This site on glycerol-3-phosphatase posed a problem of mixed chemistry. Aliphatic side chains and glycine-bearing backbone lay close to charges of both signs, so a helical binder had to cover nonpolar surface without stranding polar groups away from water.

The target sequence was: MQPAFDTPFRVQAILFDMDGTLIDTKGPVERAWRAWAARHDLDPDAIIAVCHGVRSIETVRRFAPPHLDVEEEVRLLEQDYINDSEGVYAIPGALELMRALPPGRWAVVTSAPHEMARLRIAQAGLPLPELLIGADNVSRGKPDPEGYRAAATGLGFDPRDTLVFEDAPAGIRAGLAAGARVIGLTTTMPAAELPCDLCVADLTAIALDVRGDGLEITPRALR

The starting minibinder, of 83 residues, was: MTRAERRARFARRLRRLLRRAVDEGRLSEDDARTLFALIMSLQGRPEALRRVLDRIRTNPRVSENQRAKADEELAYLLASARD

Backbone model:
């Protein structure tokens, strides 16, 4: 049984997180943080517990010893991350859902830098969004709603009329703070750790019907 | 000047323009942050930027007075984004 939705609902646009939502990047993300932790004699498990869904600079600021140049450490970490493509795959259902959406009805909002996100999306064989809000495009990262609000506005819609897909607590909080509906994915952590009412395993659980006045989201038939 | 240096200079100029619009009451703080994010995310793609800004301009939640002021800002920003 797929308990993600009891009732179909309508939205004007879909706003996607990238890592853990459209693309499985858990391997490279965790490898980069474990390497960084090892270089600086830090606890990698403490870092991994909180790194998902937030910008690298925020995690570096949180854990870096005081003598480290935060901006340089972020640069080095992101260099290592982008050079690591092992275990990078589209999340099941992502391609099908993205292809079904009309232009102007979807965007991507990610804690990854803009150009890095474009490379990852292309690497995963997914369509590039017209509107992509990366980490370096906003002044405040998730859980601040800035990115999701900007994406909704850029598509020409009120954020309250959008649906956000997210896999991490910071991103879920960002979507909720923007006033969007949020569906959590359990690709990174279990549903019990996600601060949202509705969770699915991946995007194969989502049926989309494109209407003249919006998008109808229907849960998979109970089977 | 490198591409990164041009981008940084553009970002500083854009922040100043948006700061002035906020100080003069033409934009809210939140609207200025939204515009900054959108313009920076579409820098180097002038046709996509124009479409996005046109959608914002026609948003029914923006007052007629704010639309007239936003039109002046959009024209200026589009000209600045073409480098």
């Amino acid at each position: 049984m797929q308990p993600a939705f009891d009732t179909p609902f309508r939205v004007q646009a879909i706003l996607f997180d990238m890592d853990g939502t459209l693309i499985d990047t858990k391997g490279p993300v965790e490898r980069a943080w474990r390497a960084w932790a090892a270089r600086h004699d830090l606890d990698p498990d403490a870092i991994i517990a909180v790194c998902h869904g937030v910008r690298s600079i925020e995690t570096v600021r949180r854990f870096a010893p005081p003598h480290l140049d935060v901006e340089e450490e972020v640069r080095l970490l992101e260099q290592d991350y982008i050079n690591d493509s092992e275990g990078v795959y589209a999340i099941p259902g992502a391609l099908e859902l993205m292809r079904a959406l009309p232009p102007g009805r979807w965007a991507v909002v990610t804690s990854a830098p803009h150009e890095m996100a474009r490379l990852r999306i292309a690497q995963a064989g997914l369509p590039l969004p017209e509107l992509l809000i990366g980490a370096d495009n906003v002044s405040r990262g998730k859980p601040d709603p800035e990115g999701y609000r900007a994406a909704a506005t850029g598509l020409g819609f009120d954020p309250r009329d959008t649906l956000v897909f997210e896999d991490a607590p910071a991103g879920i909080r960002a979507g909720l703070a923007a006033g969007a509906r949020v569906i959590g994915l359990t690709t990174t952590m279990p549903a019990a750790e996600l601060p949202c009412d509705l969770c699915v395993a991946d995007l194969t659980a989502i049926a989309l019907d494109v209407r003249g006045d919006g998008l109808e989201i229907t849960p998979r038939a109970l089977r | 000047m490198t591409r990164a240096e041009r981008r940084a200079r553009f970002a500083r100029r854009l922040r100043r323009l948006l700061r002035r619009a906020v100080d003069e009451g033409r934009l809210s703080e939140d609207d200025a942050r939204t515009l900054f994010a959108l313009i920076m995310s579409l820098q180097g793609r002038p046709e996509a930027l124009r479409r996005v800004l046109d959608r914002i301009r026609t948003n029914p939640r923006v007052s007629e007075n704010q639309r007239a002021k936003a039109d002046e800002e959009l024209a200026y920003l589009l000209a600045s984004a073409r480098d």

All structures and shifts in binding described here were computed, and none was measured. Each mutant was made from, and compared with, the incumbent, the best design up to that point. Changes were always in the binder, and residues numbered above 100 belong to the target.

The first mutant, D30->E/I56->E, had a strongly negative predicted effect. On helix 2, E30 kept the aspartate's salt bridge to target R149. On helix 3, I56 had rested against target T153, whereas E56 found no steady partner, and the nearby contacts of V52 with G154 and R55 with L155 were lost. A carboxylate in place of a packing side chain was the likelier culprit, though the changes were not separated.

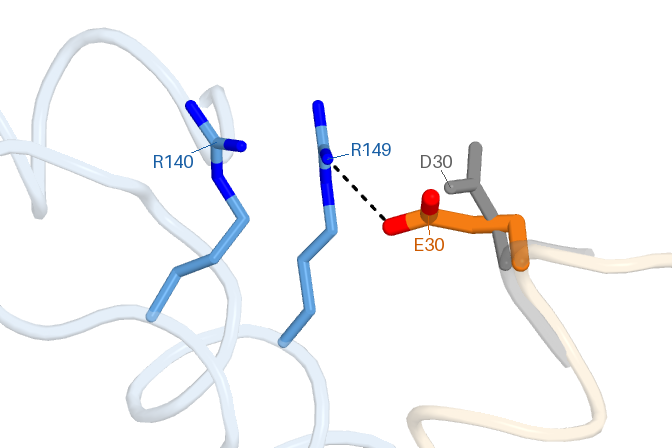
D30->E is shown near target R140 and R149, with the old side chain in gray, the new one in orange and target residues in blue. Throughout, dashed lines are the polar contacts of just the one model drawn; only those that persist from model to model count as bonds in the text.

For A37->Q/M40->T, the predicted effect was also strongly negative. Both original helix 2 residues had only grazed the target, A37 around I133, V138 and A150, and M40 at N137. The mutant could not be placed on the target with confidence, so there were no new contacts to explain the result.

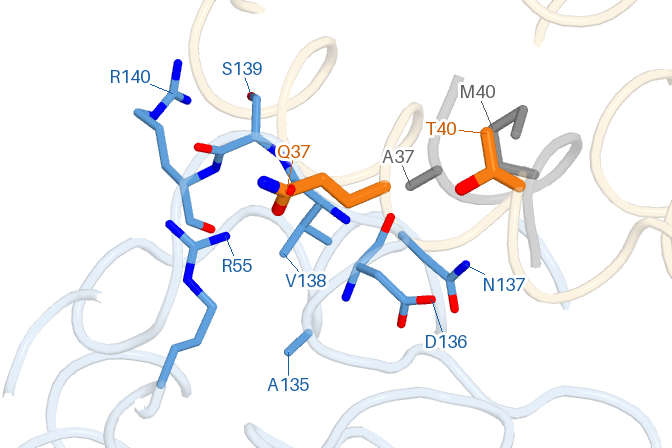
A37->Q/M40->T is overlaid on the incumbent's pose near target D136, N137 and V138.

R55->L produced a large negative effect in the prediction. From helix 3, the arginine had formed a salt bridge with target E130, donated a hydrogen bond to the G154 backbone and lain against L155. With leucine, no reliable binding mode emerged. Leucine offers neither charge nor a side-chain donor, which suggested that hydrocarbon alone was insufficient here.

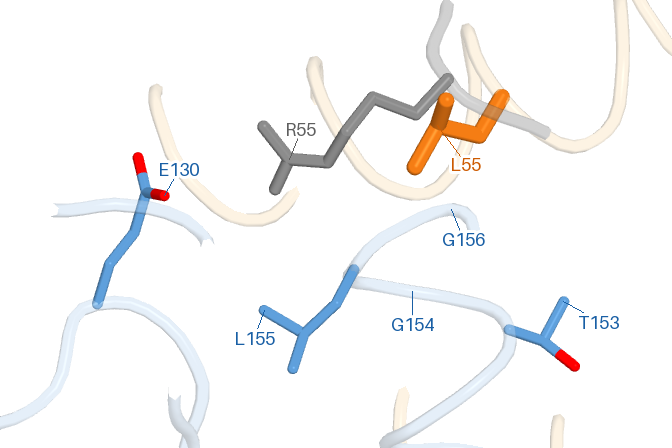
R55->L is overlaid on the incumbent's pose beside target E130, G154 and L155.

With L38->I/D71->A the predicted effect was positive, and this mutant became the incumbent. Residue 38, on helix 2, kept target A150 and G154 but exchanged L131 for T153, perhaps because isoleucine branches closer to the backbone. Residue 71, on helix 4, had no lasting target contact in either form. Elsewhere, binder N59 reached G156 and R61 paired with D161. Position 38 was the more plausible contributor, but neither change was tested alone.

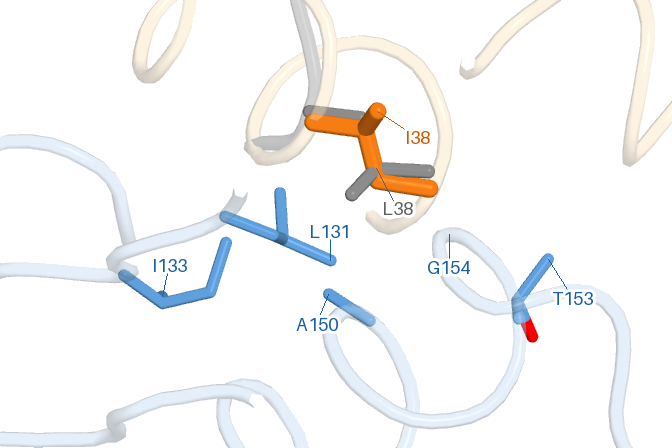
L38->I is shown among target L131, A150, T153 and G154.

The predicted effect of D30->W/R55->F was sharply negative. In the incumbent, D30 had paired with target R140, and R55 with E130. The aromatic replacements removed both charges, and the model gave no trustworthy complex. Lost ion pairs or added bulk could have been responsible.

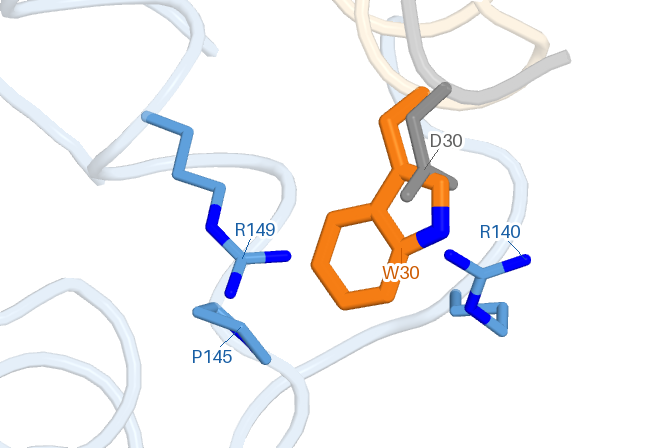
D30->W is overlaid on the incumbent's pose near target R140, P145 and R149.

R51->I came next, and its predicted effect was negative by a wide margin. R51, one helical turn from R55, had shared target E130 with it as a salt-bridge partner. Isoleucine hardly reached that glutamate, and a new pairing of binder R7 with D136 evidently did not compensate. E130 appeared to be best served by both arginines together.

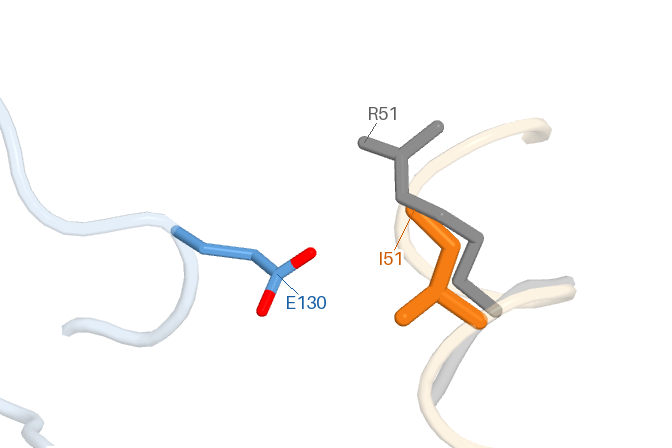
R51->I is shown beside target E130.

A large negative effect was predicted for R55->Y/I56->G. R55 had engaged target E130 and L155, and I56 had covered T153 and G154, but the mutant had no dependable pose. Tyrosine cannot form the salt bridge, while glycine gives up side-chain packing and tends to loosen a helix, so either could have done the damage.

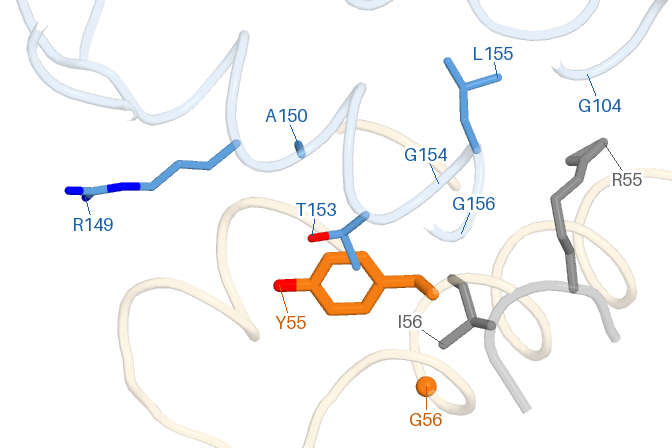
R55->Y/I56->G is overlaid on the incumbent's pose near target T153, G154 and L155.

S41->H/R55->Q likewise had a heavily negative predicted effect. The small S41, on helix 2, had sat against target N137, and R55 had bridged to E130. The mutant's placement was too uncertain to read contacts from. Neutral glutamine may simply have failed as leucine had, which left the histidine's role unresolved.

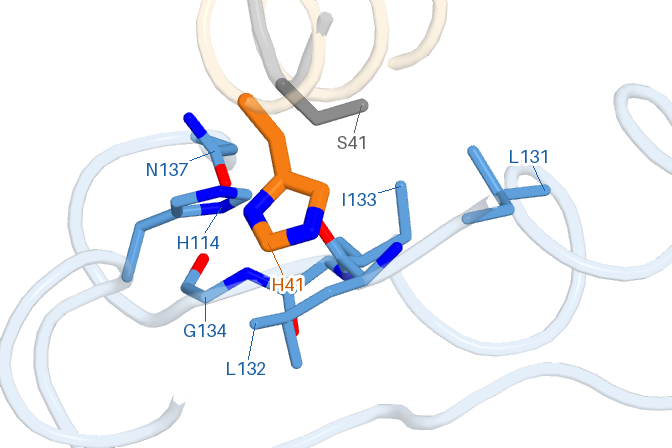
S41->H is overlaid on the incumbent's pose near target L132, I133 and N137.

For R55->V/V62->Y, the prediction was a large negative effect. Loop residue V62 had lain against target G156, near the contact of R55 with L155, and again no convincing complex formed. Tyrosine might have crowded that stretch of backbone, but losing the arginine was the explanation common to every mutant at position 55.

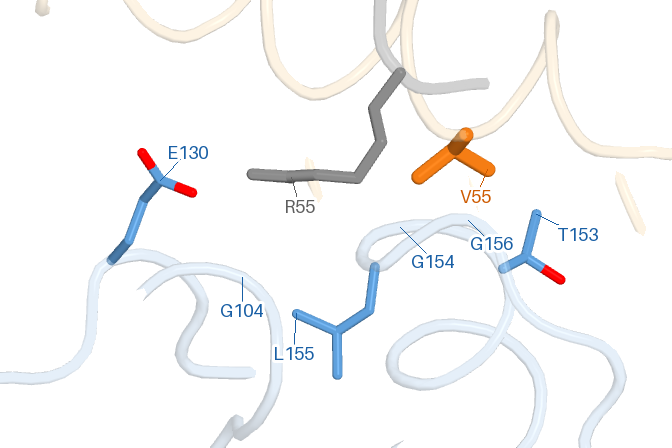
R55->V is overlaid on the incumbent's pose beside target E130, G154 and L155.

A37->I/Q66->I had a positive predicted effect, and both changes were carried forward. Where alanine had only brushed the surface, I37 packed against target I133, N137, V138, E146 and A150. On helix 4, I66 reached T153, whereas glutamine had made no steady contact, although binder I56 let go of that threonine. Both isoleucines plausibly buried underused surface, and the credit could not be divided between them.

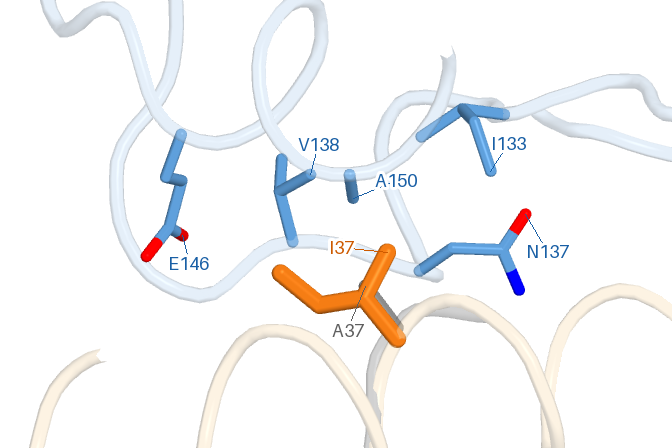
A37->I is shown among target I133, N137, V138, E146 and A150.

With V52->F, the predicted effect was strongly negative. The helix 3 valine had fitted against target E130 and G154. Phenylalanine kept only G154, while binder I56 lost G154 and I66 lost T153. The ring probably propped its neighbours off the surface, a cost that new hydrogen bonds from R45 and R55 to the target backbone did not seem to repay.

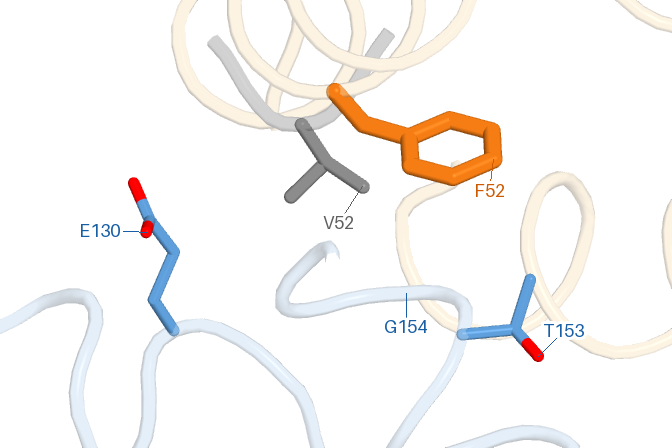
V52->F is shown beside target E130, T153 and G154.

The predicted effect of R45->E was negative, though less severely so. This loop arginine had hydrogen-bonded to target H114, paired with E115 and leaned on R118 despite their like charges. Glutamate held none of these contacts. It might have been expected to suit R118, but repulsion from E115 or its shorter reach may have prevented that.

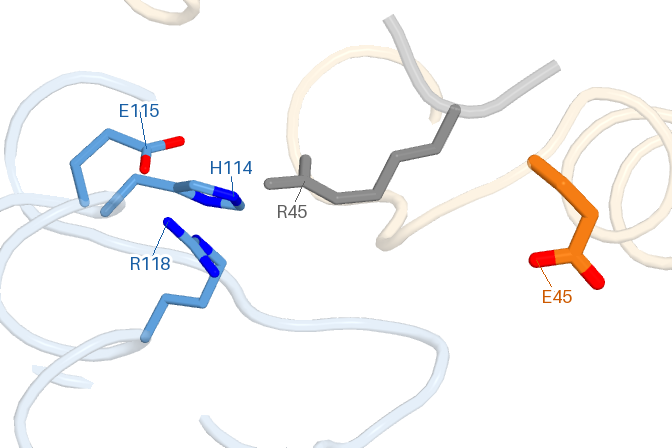
R45->E is shown near target H114, E115 and R118.

V52->Y gave a large negative predicted effect. Like phenylalanine, tyrosine retained target G154 but lost the valine's contact with E130, and binder I56 and I66 again came away from G154 and T153. The same pattern with both rings pointed to size as the problem.

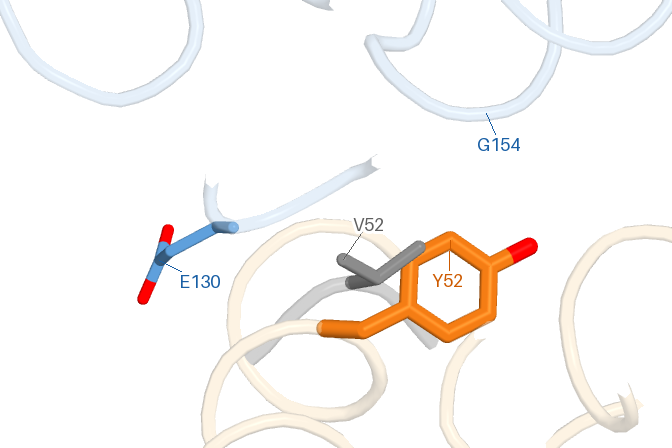
V52->Y is shown beside target E130 and G154.

For N59->S the predicted effect was positive, making this mutant the incumbent. In the loop after helix 3, serine did what asparagine had done, touching target G156 and hydrogen-bonding to its backbone. The only addition was a contact between binder R61 and F157. A shorter side chain may have let the loop settle closer, but the contacts did not clearly explain the gain.

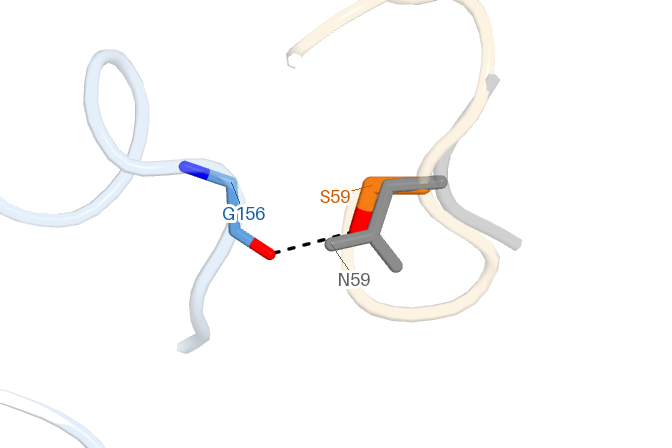
N59->S is shown next to target G156.

I37->L/S59->Q was predicted to have a strongly negative effect. Leucine kept most of the isoleucine's partners but lost target N137, and nearby binder T34 left A150 and T153. Glutamine lost the hydrogen bond to G156 and only skimmed that loop. A shifted helix 2, an overlong residue 59, or both could account for the result.

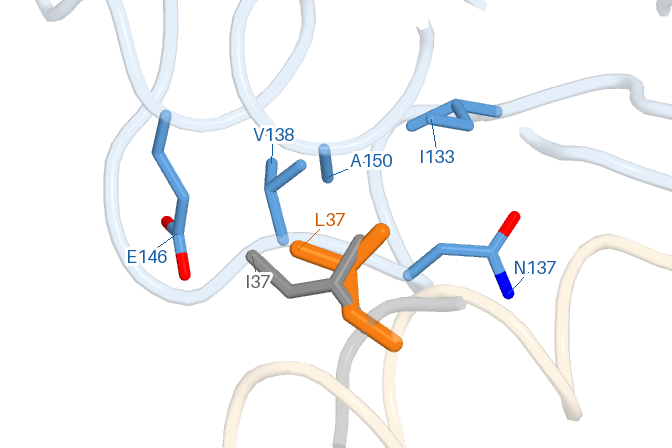
I37->L is shown among target I133, N137, V138, E146 and A150.

With R3->F/R51->E, the predicted effect was large and negative. Residue 3, on helix 1, had no stable contact before or after. At position 51, the salt bridge to target E130 gave way to neighbouring carboxylates. Binder I37 and S41 also lost N137, and L42 lost L131, although S41 and Q43 found new partners. Charge reversal was the likely cause, in keeping with R51->I, but it was not isolated here.

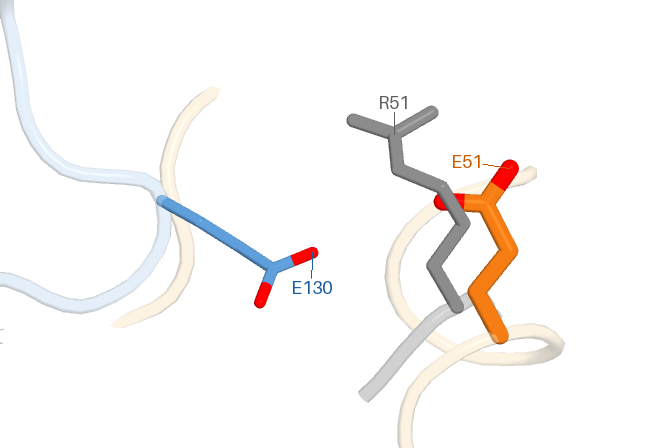
R51->E is shown beside target E130.

The best design overall carried A37->I/L38->I/N59->S/Q66->I/D71->A. Relative to the start, the predicted effect was strongly positive, and the interface was modelled with confidence.

Its sequence was: MTRAERRARFARRLRRLLRRAVDEGRLSEDDARTLFIIIMSLQGRPEALRRVLDRIRTSPRVSENIRAKAAEELAYLLASARD

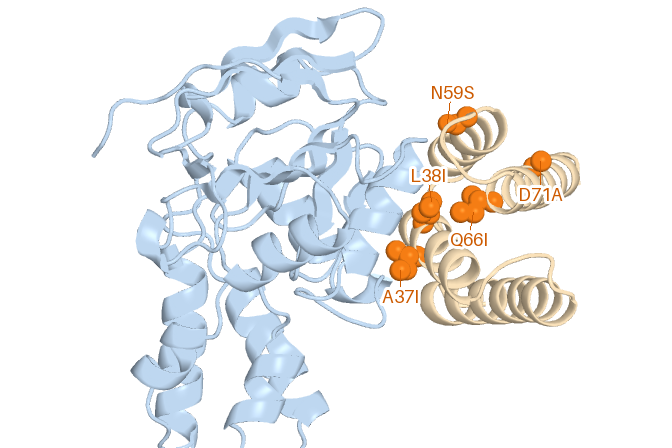
The whole final complex is shown with the target in pale blue, the binder in pale orange and the side chains that differ from the start as orange spheres.

The predictions favored a binder that combined close aliphatic packing with specific ion pairs. Helix 2 covered the target surface around L131, I133, N137 and A150 using T34, I37, I38, S41 and L42. Around target T153 and G154, the preferred design used compact, branched side chains at 38, 52, 56, 62 and 66. Arginines at both 51 and 55 met target E130, arginine was preferred to glutamate at 45, and a small hydrogen-bonding residue at 59 suited the G156 backbone. The predictions argued most clearly against giving up either arginine beside E130 or placing an aromatic ring at 52. On the weaker evidence of paired changes, they also disfavored glutamate or glycine at 56, glutamine or leucine at 37, and glutamine at 59.